Nanobody design against GATA transcription factor 1

The target, GATA transcription factor 1 from Mesangiospermae: MEPPPPPAAAKERRRCWHCEAEETPQWRAGPYGPKTLCNACGVRFKSGRLVPEYRPANSPTFSSEKHSNSHRKILEMRRKNGVEV

The starting nanobody, numbered sequentially rather than by an antibody scheme: QVQLVESGGGSVQAGGSLRLSCAASGNLPSSALMGWFRQAPGKEREGVAALRLSTGRTYYADSVKGRFTVSLDNAKNTVYLQMNSLKPEDTALYYCAATEIPLSSYTGRSEIRTYWGQGTQVTVSA

Co-folded model of the target and the binder:
């Protein structure tokens, strides 16, 4: 019988269900339930501006090609990418 | 239109296991999040577990981490929730859900769209 594997690593840290940030000063409720969004995404959710192109600038999934932390820039990116108006 | 059909609910004793299935039909964008919510009587509906279709990344509520596993069978367009080590506190109506944010420039506001299944009851007795 093989030796047992080492104990599983501590449960994976909580990740924002939107931007995948693992560190945030506060976890917030989102459309998926309590403590599912990092602080930045949660604020955007409450203000009605949480959209696929939004990422906090420090998000591990931020890509300047696809994302912005500015709602005005997001609308501009949609126009440039041929998104329906 | 997207339709979601759940199955697999039932009654088990504490410590038992159940597997829920959710078959999806219709067109979902790959950016959608598919997963499970639950609602116990007198409580708010809460997200349990979800999978991002485009990346396969999974997400879990703290209360179920290490006990529940969400997975996707692309060939069957079906998402599963394997529930192990069930507790009486897991008793709830479980809903399959698919959540997307349509790309719209009309208002510049997010219009989160969630498609819901009919719900399947999970009951865990002590």
């Amino acid at each position: 019988m093989e030796p047992p594997p080492p104990p599983a690593a501590a449960k994976e840290r909580r990740r924002c269900w939107h931007c995948e940030a693992e560190e945030t000063p506060q976890w917030r409720a989102g459309p998926y339930g309590p403590k599912t969004l990092c602080n930045a995404c949660g604020v955007r959710f409450k203000s009605g501006r949480l959209v696929p192109e939004y990422r906090p600038a420090n998000s591990p999934t931020f890509s300047s090609e696809k994302h912005s932390n500015s709602h005005r820039k997001i609308l501009e990116m949609r126009r440039k990418n041929g998104v329906e108006v | 239109q997207v339709q979601l059909v759940e199955s697999g609910g039932g009654s088990v004793q504490a410590g038992g296991s159940l597997r829920l299935s959710c078959a999806a039909s219709g067109n979902l964008p790959s950016s959608a999040l598919m997963g499970w919510f639950r609602q116990a009587p007198g409580k708010e509906r809460e997200g349990v577990a979800a999978l991002r279709l485009s990346t396969g990344r999974t997400y879990y509520a703290d209360s179920v981490k290490g006990r529940f596993t969400v997975s996707l069978d692309n060939a069957k367009n079906t998402v599963y929730l394997q529930m192990n080590s069930l507790k009486p506190e897991d008793t709830a109506l479980y809903y399959c859900a698919a959540t997307e944010i349509p790309l719209s420039s009309y208002t510049g506001r997010s219009e989160i769209r969630t498609y819901w299944g009919q719900g399947t009851q999970v009951t865990v007795s002590a």

All structures and binding outcomes here are computed predictions, not laboratory measurements.

1. The first candidate carries L33Q and Y59W. Binder L33, in CDR1, rests against target W17 and Y32; binder Y59, in CDR2, lies against target W17 and E20 and hydrogen-bonds to E20. With these substitutions, predicted affinity falls. No reliable complex emerges; added polarity at 33 or bulk at 59 may be responsible.

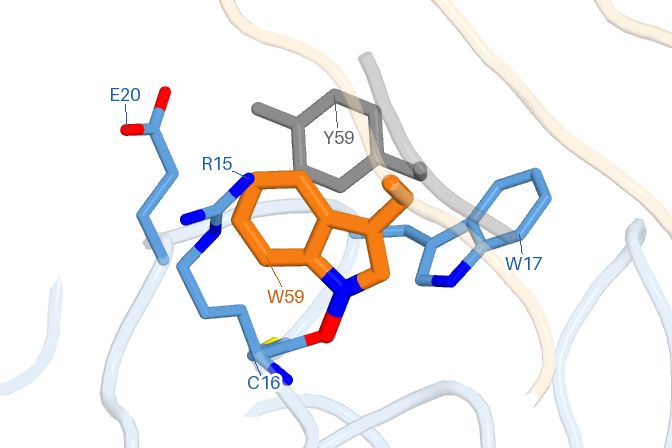
Y59W near target R15, W17 and E20, with the old side chain gray, the new one orange and target residues blue. In every panel, a dashed line is a polar contact in that particular model; a bond that most other predictions lack is treated as absent in the text.

2. Next come R52Q and S104V. In CDR2, R52 hydrogen-bonds to the backbone of target W17; in CDR3, S104 grazes target R78. The pair is predicted to be unfavorable for binding. The model finds no dependable placement, perhaps because glutamine lacks arginine's reach.

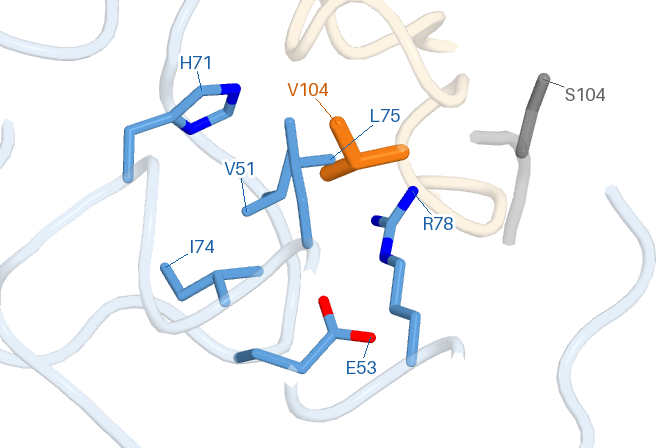
S104V, overlaid on the earlier design's pose, near target H71, L75 and R78.

3. Y59P replaces the tyrosine beside target W17 and E20, and I112V shortens a CDR3 side chain touching target P31 and F45. Compared with the running best, this is predicted to reduce affinity. The binding mode is uncertain; proline may distort the strand at 59.

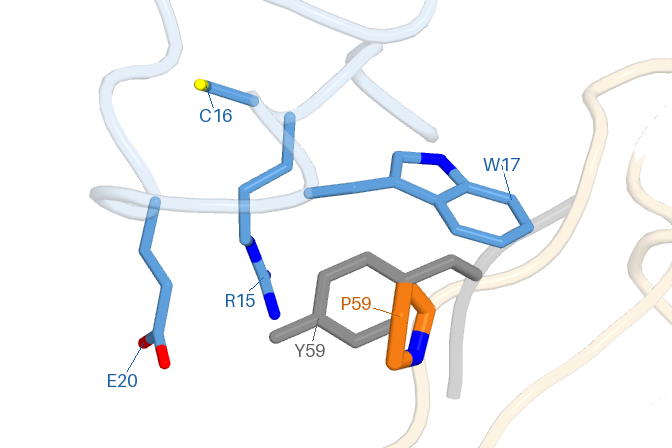
Y59P near target R15, W17 and E20.

4. I101S and P102Y alter CDR3, where I101 contacts target L50, V51 and P52, and P102 has no regular partner. The variant shows essentially unchanged predicted binding and is not kept. S101 hydrogen-bonds to the backbone of target L50, possibly offsetting the lost hydrophobic contact, while Y102 finds no partner.

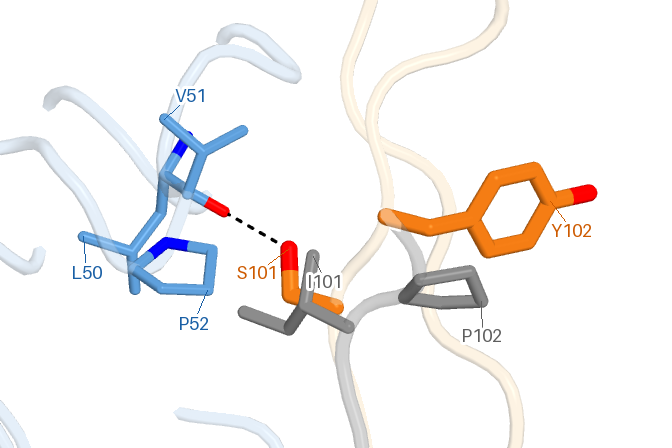
I101S and P102Y near target L50, V51 and P52.

5. Y59V removes the ring that meets target W17 and E20, and S104D changes the serine grazing target R78. Predicted affinity holds about steady, and the starting design remains the running best. V59 gives up target E20 but touches R15 and W17, while D104 stays unengaged. Compact hydrophobic contact may be enough at 59.

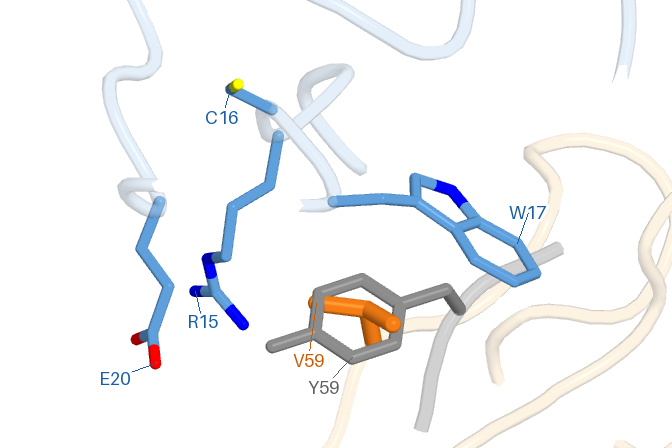
Y59V near target R15, W17 and E20.

6. T99V and I112V change CDR3 residues lying against target Y32 and against P31 and F45, respectively. The pair is predicted to be favorable for binding and becomes the running best. Both valines keep those partners, although binder T58 loses its backbone hydrogen bond to target R15. Swapping threonine's hydroxyl for a methyl may suit the aromatic neighbor, but the contacts do not establish this.

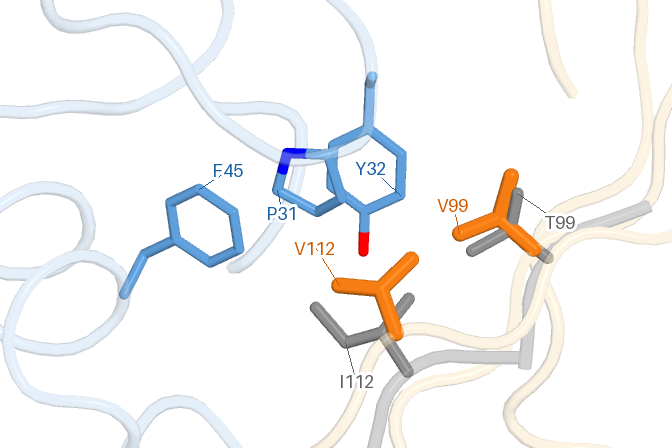
T99V and I112V near target P31, Y32 and F45.

7. S105L and G108E enlarge CDR3 residues that do little in the running best: S105 has no lasting contact, and G108 skims target H71. They are predicted to enhance affinity, and both are carried forward. L105 lies along target R78 and R79, with a backbone hydrogen bond to R79. E108 forms a salt bridge with target R79, touches L75 and hydrogen-bonds through its backbone to H71. Binder T58 also regains its bond. The arginine-rich helix probably welcomes an acid at its charged tips and leucine along their aliphatic stems.

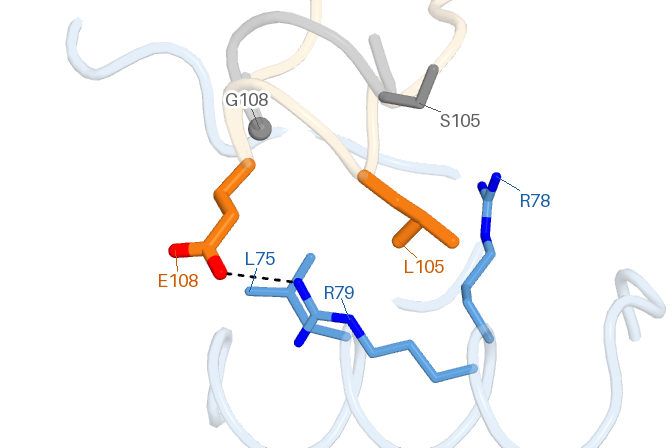
S105L and G108E near target L75, R78 and R79.

8. R109H and S110D alter a stretch that reads the target's backbone: R109 hydrogen-bonds to target S47, and S110 to G48 and L50. The variant shows much poorer predicted binding. No credible arrangement is found. Histidine may fall short, and aspartate's charge could sit badly against backbone carbonyls.

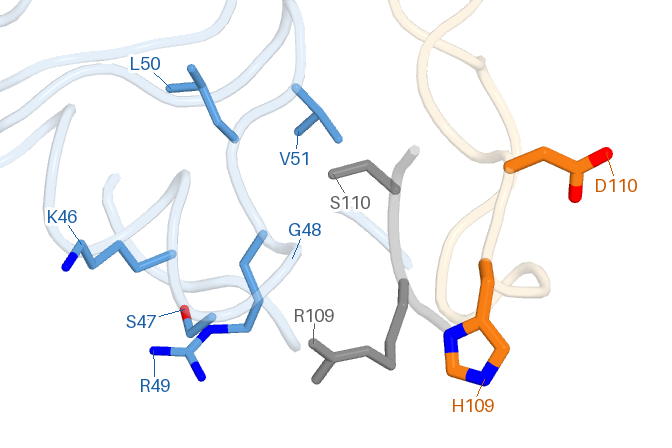
R109H and S110D, overlaid on the earlier design's pose, near target S47, G48 and L50.

9. Y59R and R109S replace the tyrosine at target W17 and E20 and the arginine bonded to the backbone of target S47. Predicted affinity falls sharply, and the complex cannot be modelled reliably. Arginine at 59 might be repelled by target R15, while serine at 109 may not reach its partner.

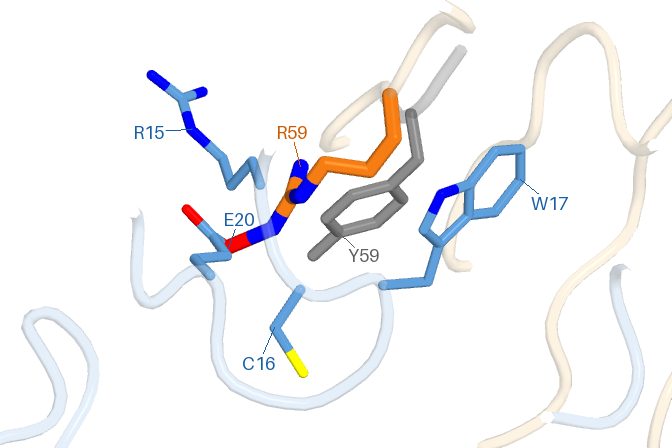
Y59R near target R15, W17 and E20.

10. E108Y and R109P replace the glutamate engaging target H71, L75 and R79 and the arginine bonded to target S47. The pair is predicted to be strongly unfavorable for binding. No trustworthy structure results. Tyrosine cannot supply the salt bridge, and proline may bend the loop away.

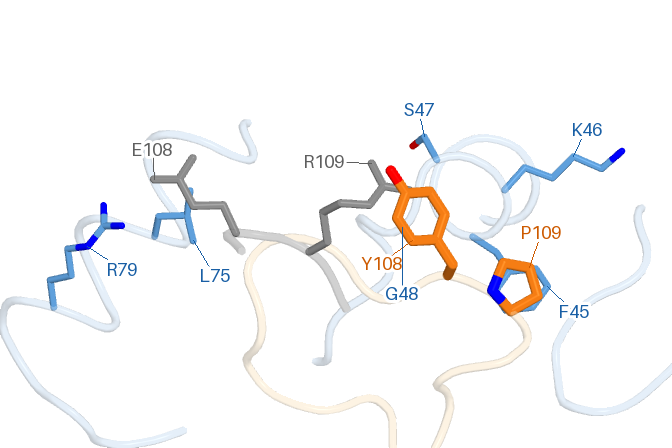
E108Y and R109P, overlaid on the earlier design's pose, near target S47, L75 and R79.

11. M34L, in CDR1, and E111S, in CDR3, change residues with no persistent target contact. Compared with the running best, they are predicted to enhance affinity, and both are kept. Neither new residue engages the target, so the contacts leave the gain unexplained.

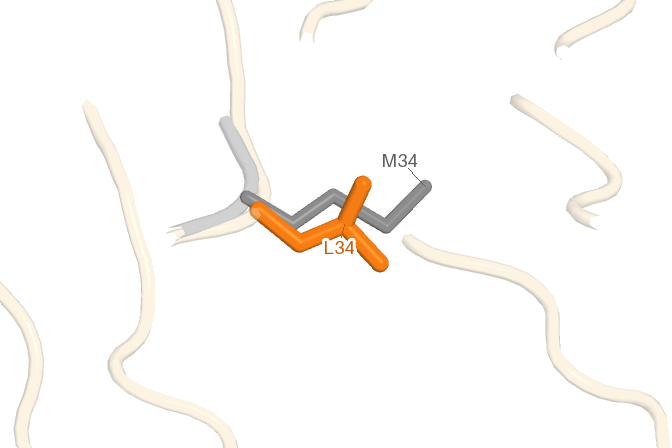
M34L, with no target residue close enough to be drawn.

12. E108G and V112I restore starting residues, where E108 meets target H71, L75 and R79, and V112 meets P31 and F45. The variant shows poorer predicted binding. I112 keeps the same partners, whereas G108 retains only the backbone bond to target H71. The missing glutamate side chain is the likelier cause, though it is not tested alone.

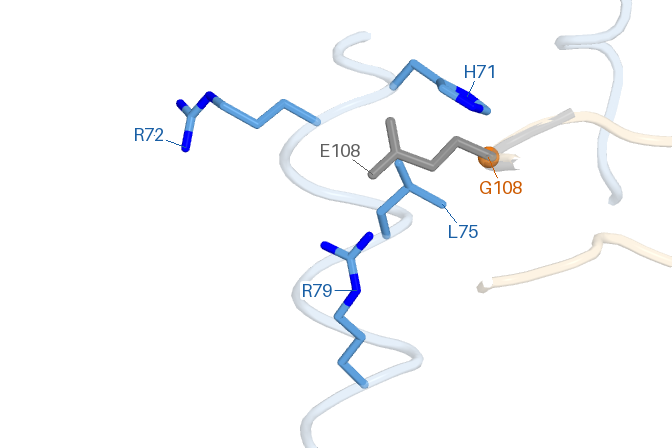
E108G near target H71, R72, L75 and R79.

13. A50V enlarges the CDR2 residue against target W17, and V99I the CDR3 residue against target Y32. Predicted affinity drops steeply. The partners stay the same, so the contacts offer no explanation; these sites may simply lack room for more carbon.

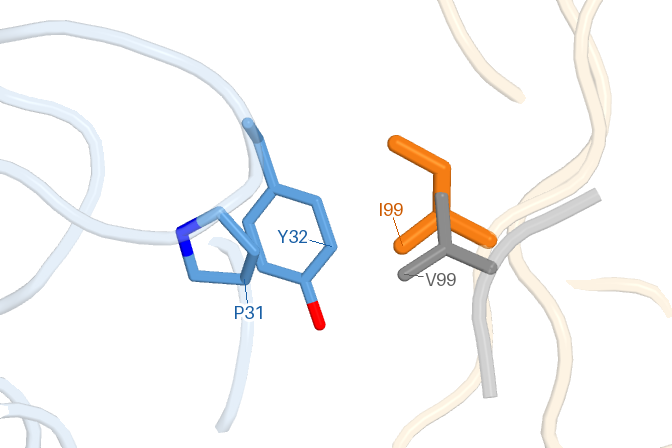
V99I near target P31 and Y32.

14. L33Y and S104N replace a leucine now touching only target Y32 and a serine brushing target E84. The pair is predicted to be favorable for binding and becomes the running best. Y33 keeps target Y32 and hydrogen-bonds to the backbone of W17, while N104 has no stable contact. Binder R52 shifts from target W17 to H18, nearing the like-charged R55, and binder A50 gains target Y32. Tyrosine plausibly helps by combining a ring with a polar tip.

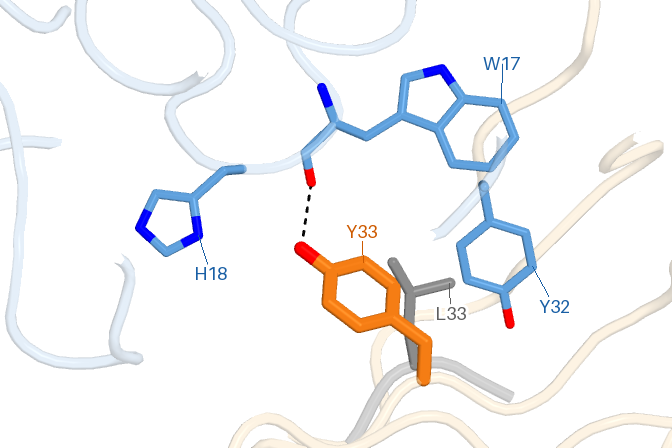
L33Y near target W17, H18 and Y32.

15. Y59N and L105Y replace the tyrosine covering target R15, W17 and E20 and the leucine along target R78 and R79. Compared with the running best, they are predicted to reduce affinity greatly. N59 keeps only target W17, and Y105 scarcely reaches R79. Weakening separate patches at once probably accounts for the loss.

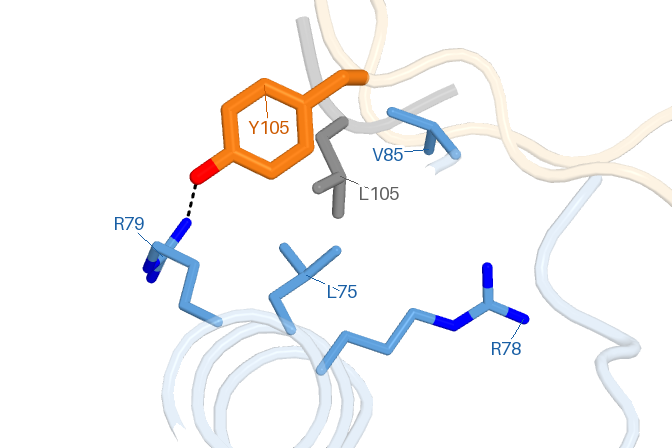
L105Y near target L75, R78 and R79.

16. S31N changes a CDR1 residue touching target P52. E108F replaces the glutamate beside target H71 and L75, now salt-bridged to R72 as well as R79. The variant shows much poorer predicted binding. N31 keeps its partner, and F108 still meets target H71 and L75, but the salt bridges vanish and binder L105 loses its hold. This again suggests that charge matters at 108.

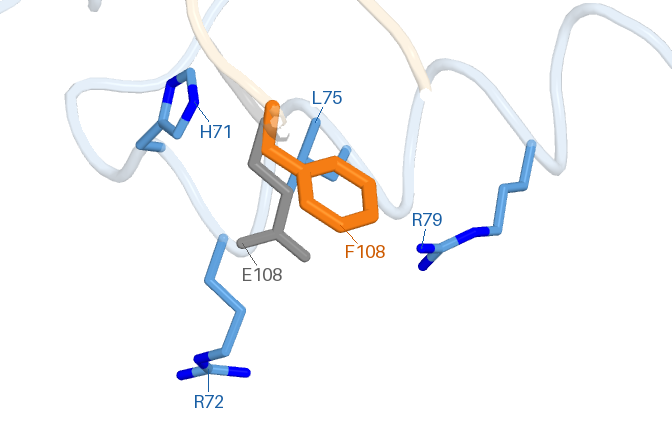
E108F near target H71, R72, L75 and R79.

17. Y33Q replaces the tyrosine at target W17 and Y32, and L103W the CDR3 leucine among target V51, L75 and R78. Predicted affinity falls a long way. Q33 keeps both partners. W103 trades target R78 for H71 and V85, and binder L105 detaches from the helix, suggesting that the large ring displaces the loop.

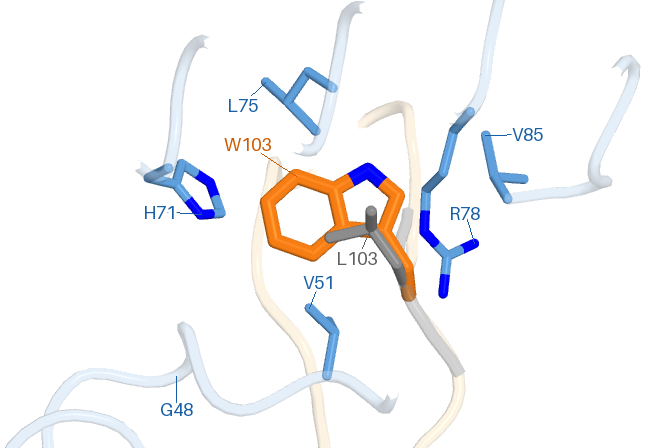
L103W near target V51, H71, L75, R78 and V85.

18. Y33P and L105P put proline in place of the residues contacting target W17 and Y32, and target R78 and R79, respectively. The pair is predicted to be highly unfavorable for binding. P33 keeps target Y32 but loses the hydrogen bond to W17, and P105 disengages. Proline's short, rigid ring probably cannot do either job.

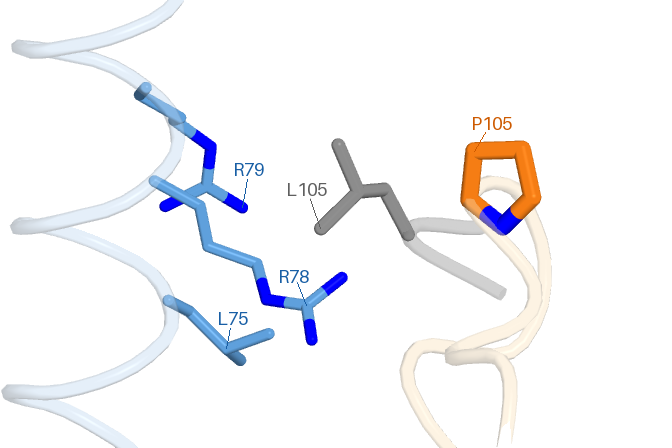
L105P near target L75, R78 and R79.

19. R52Y and T58W alter CDR2, where R52 hydrogen-bonds to target H18 near R55, and the T58 backbone bonds to target R15. Compared with the running best, they are predicted to reduce affinity sharply. Y52 lies against target H18 and still hydrogen-bonds to it, but W58 loses R15, and binder L105 and S110 lose bonds farther away. The added bulk may shift the whole nanobody, outweighing any relief of charge repulsion.

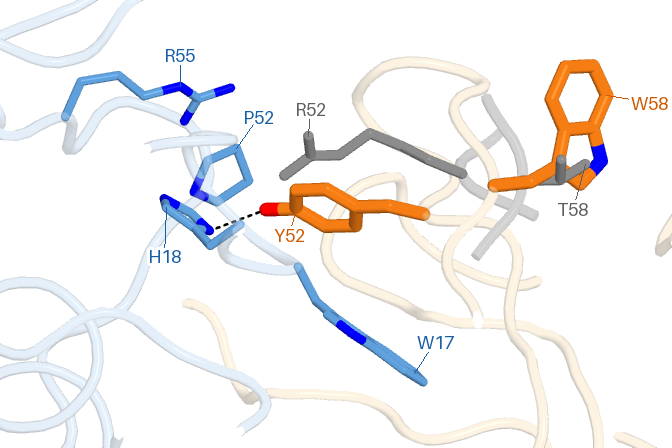
R52Y and T58W near target W17, H18 and R55.

The best design overall is candidate 14, carrying L33Y, M34L, T99V, S104N, S105L, G108E, E111S and I112V. It is predicted to bind far better than the start, with moderate confidence in the interface.

Its sequence: QVQLVESGGGSVQAGGSLRLSCAASGNLPSSAYLGWFRQAPGKEREGVAALRLSTGRTYYADSVKGRFTVSLDNAKNTVYLQMNSLKPEDTALYYCAAVEIPLNLYTERSSVRTYWGQGTQVTVSA

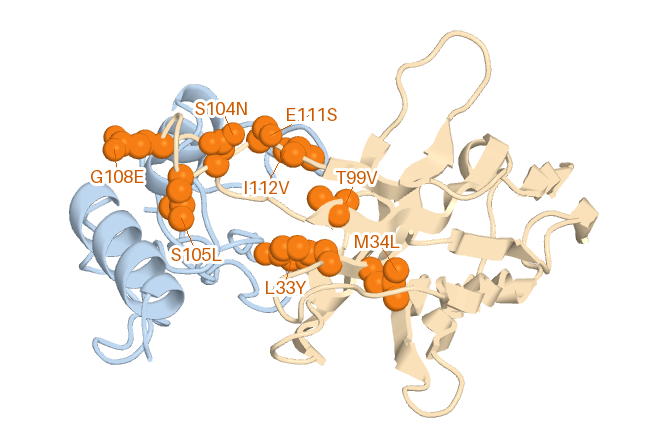
The final complex, target pale blue and binder pale orange, with side chains that differ from the start as orange spheres.

Because substitutions come in pairs, individual preferences remain inferences. At the target's basic helix, the predictions favor an acid at binder 108 for R72 and R79, and leucines at 103 and 105 along L75, R78 and R79. Binder R109 and S110 hydrogen-bond to the target backbone around S47 to L50, and every candidate changing R109 fares badly.

Around target W17, P31, Y32 and F45, the predictions favor tyrosine at binder 33 and small hydrophobic residues: A50, V99 and V112. Binder R52 serves target H18, and Y59 covers target R15, W17 and E20, although valine appears tolerable at 59. They argue against aromatic rings at 103, 105 or 108, extra bulk at 50, 52, 58 or 99, and proline at the contact positions tried.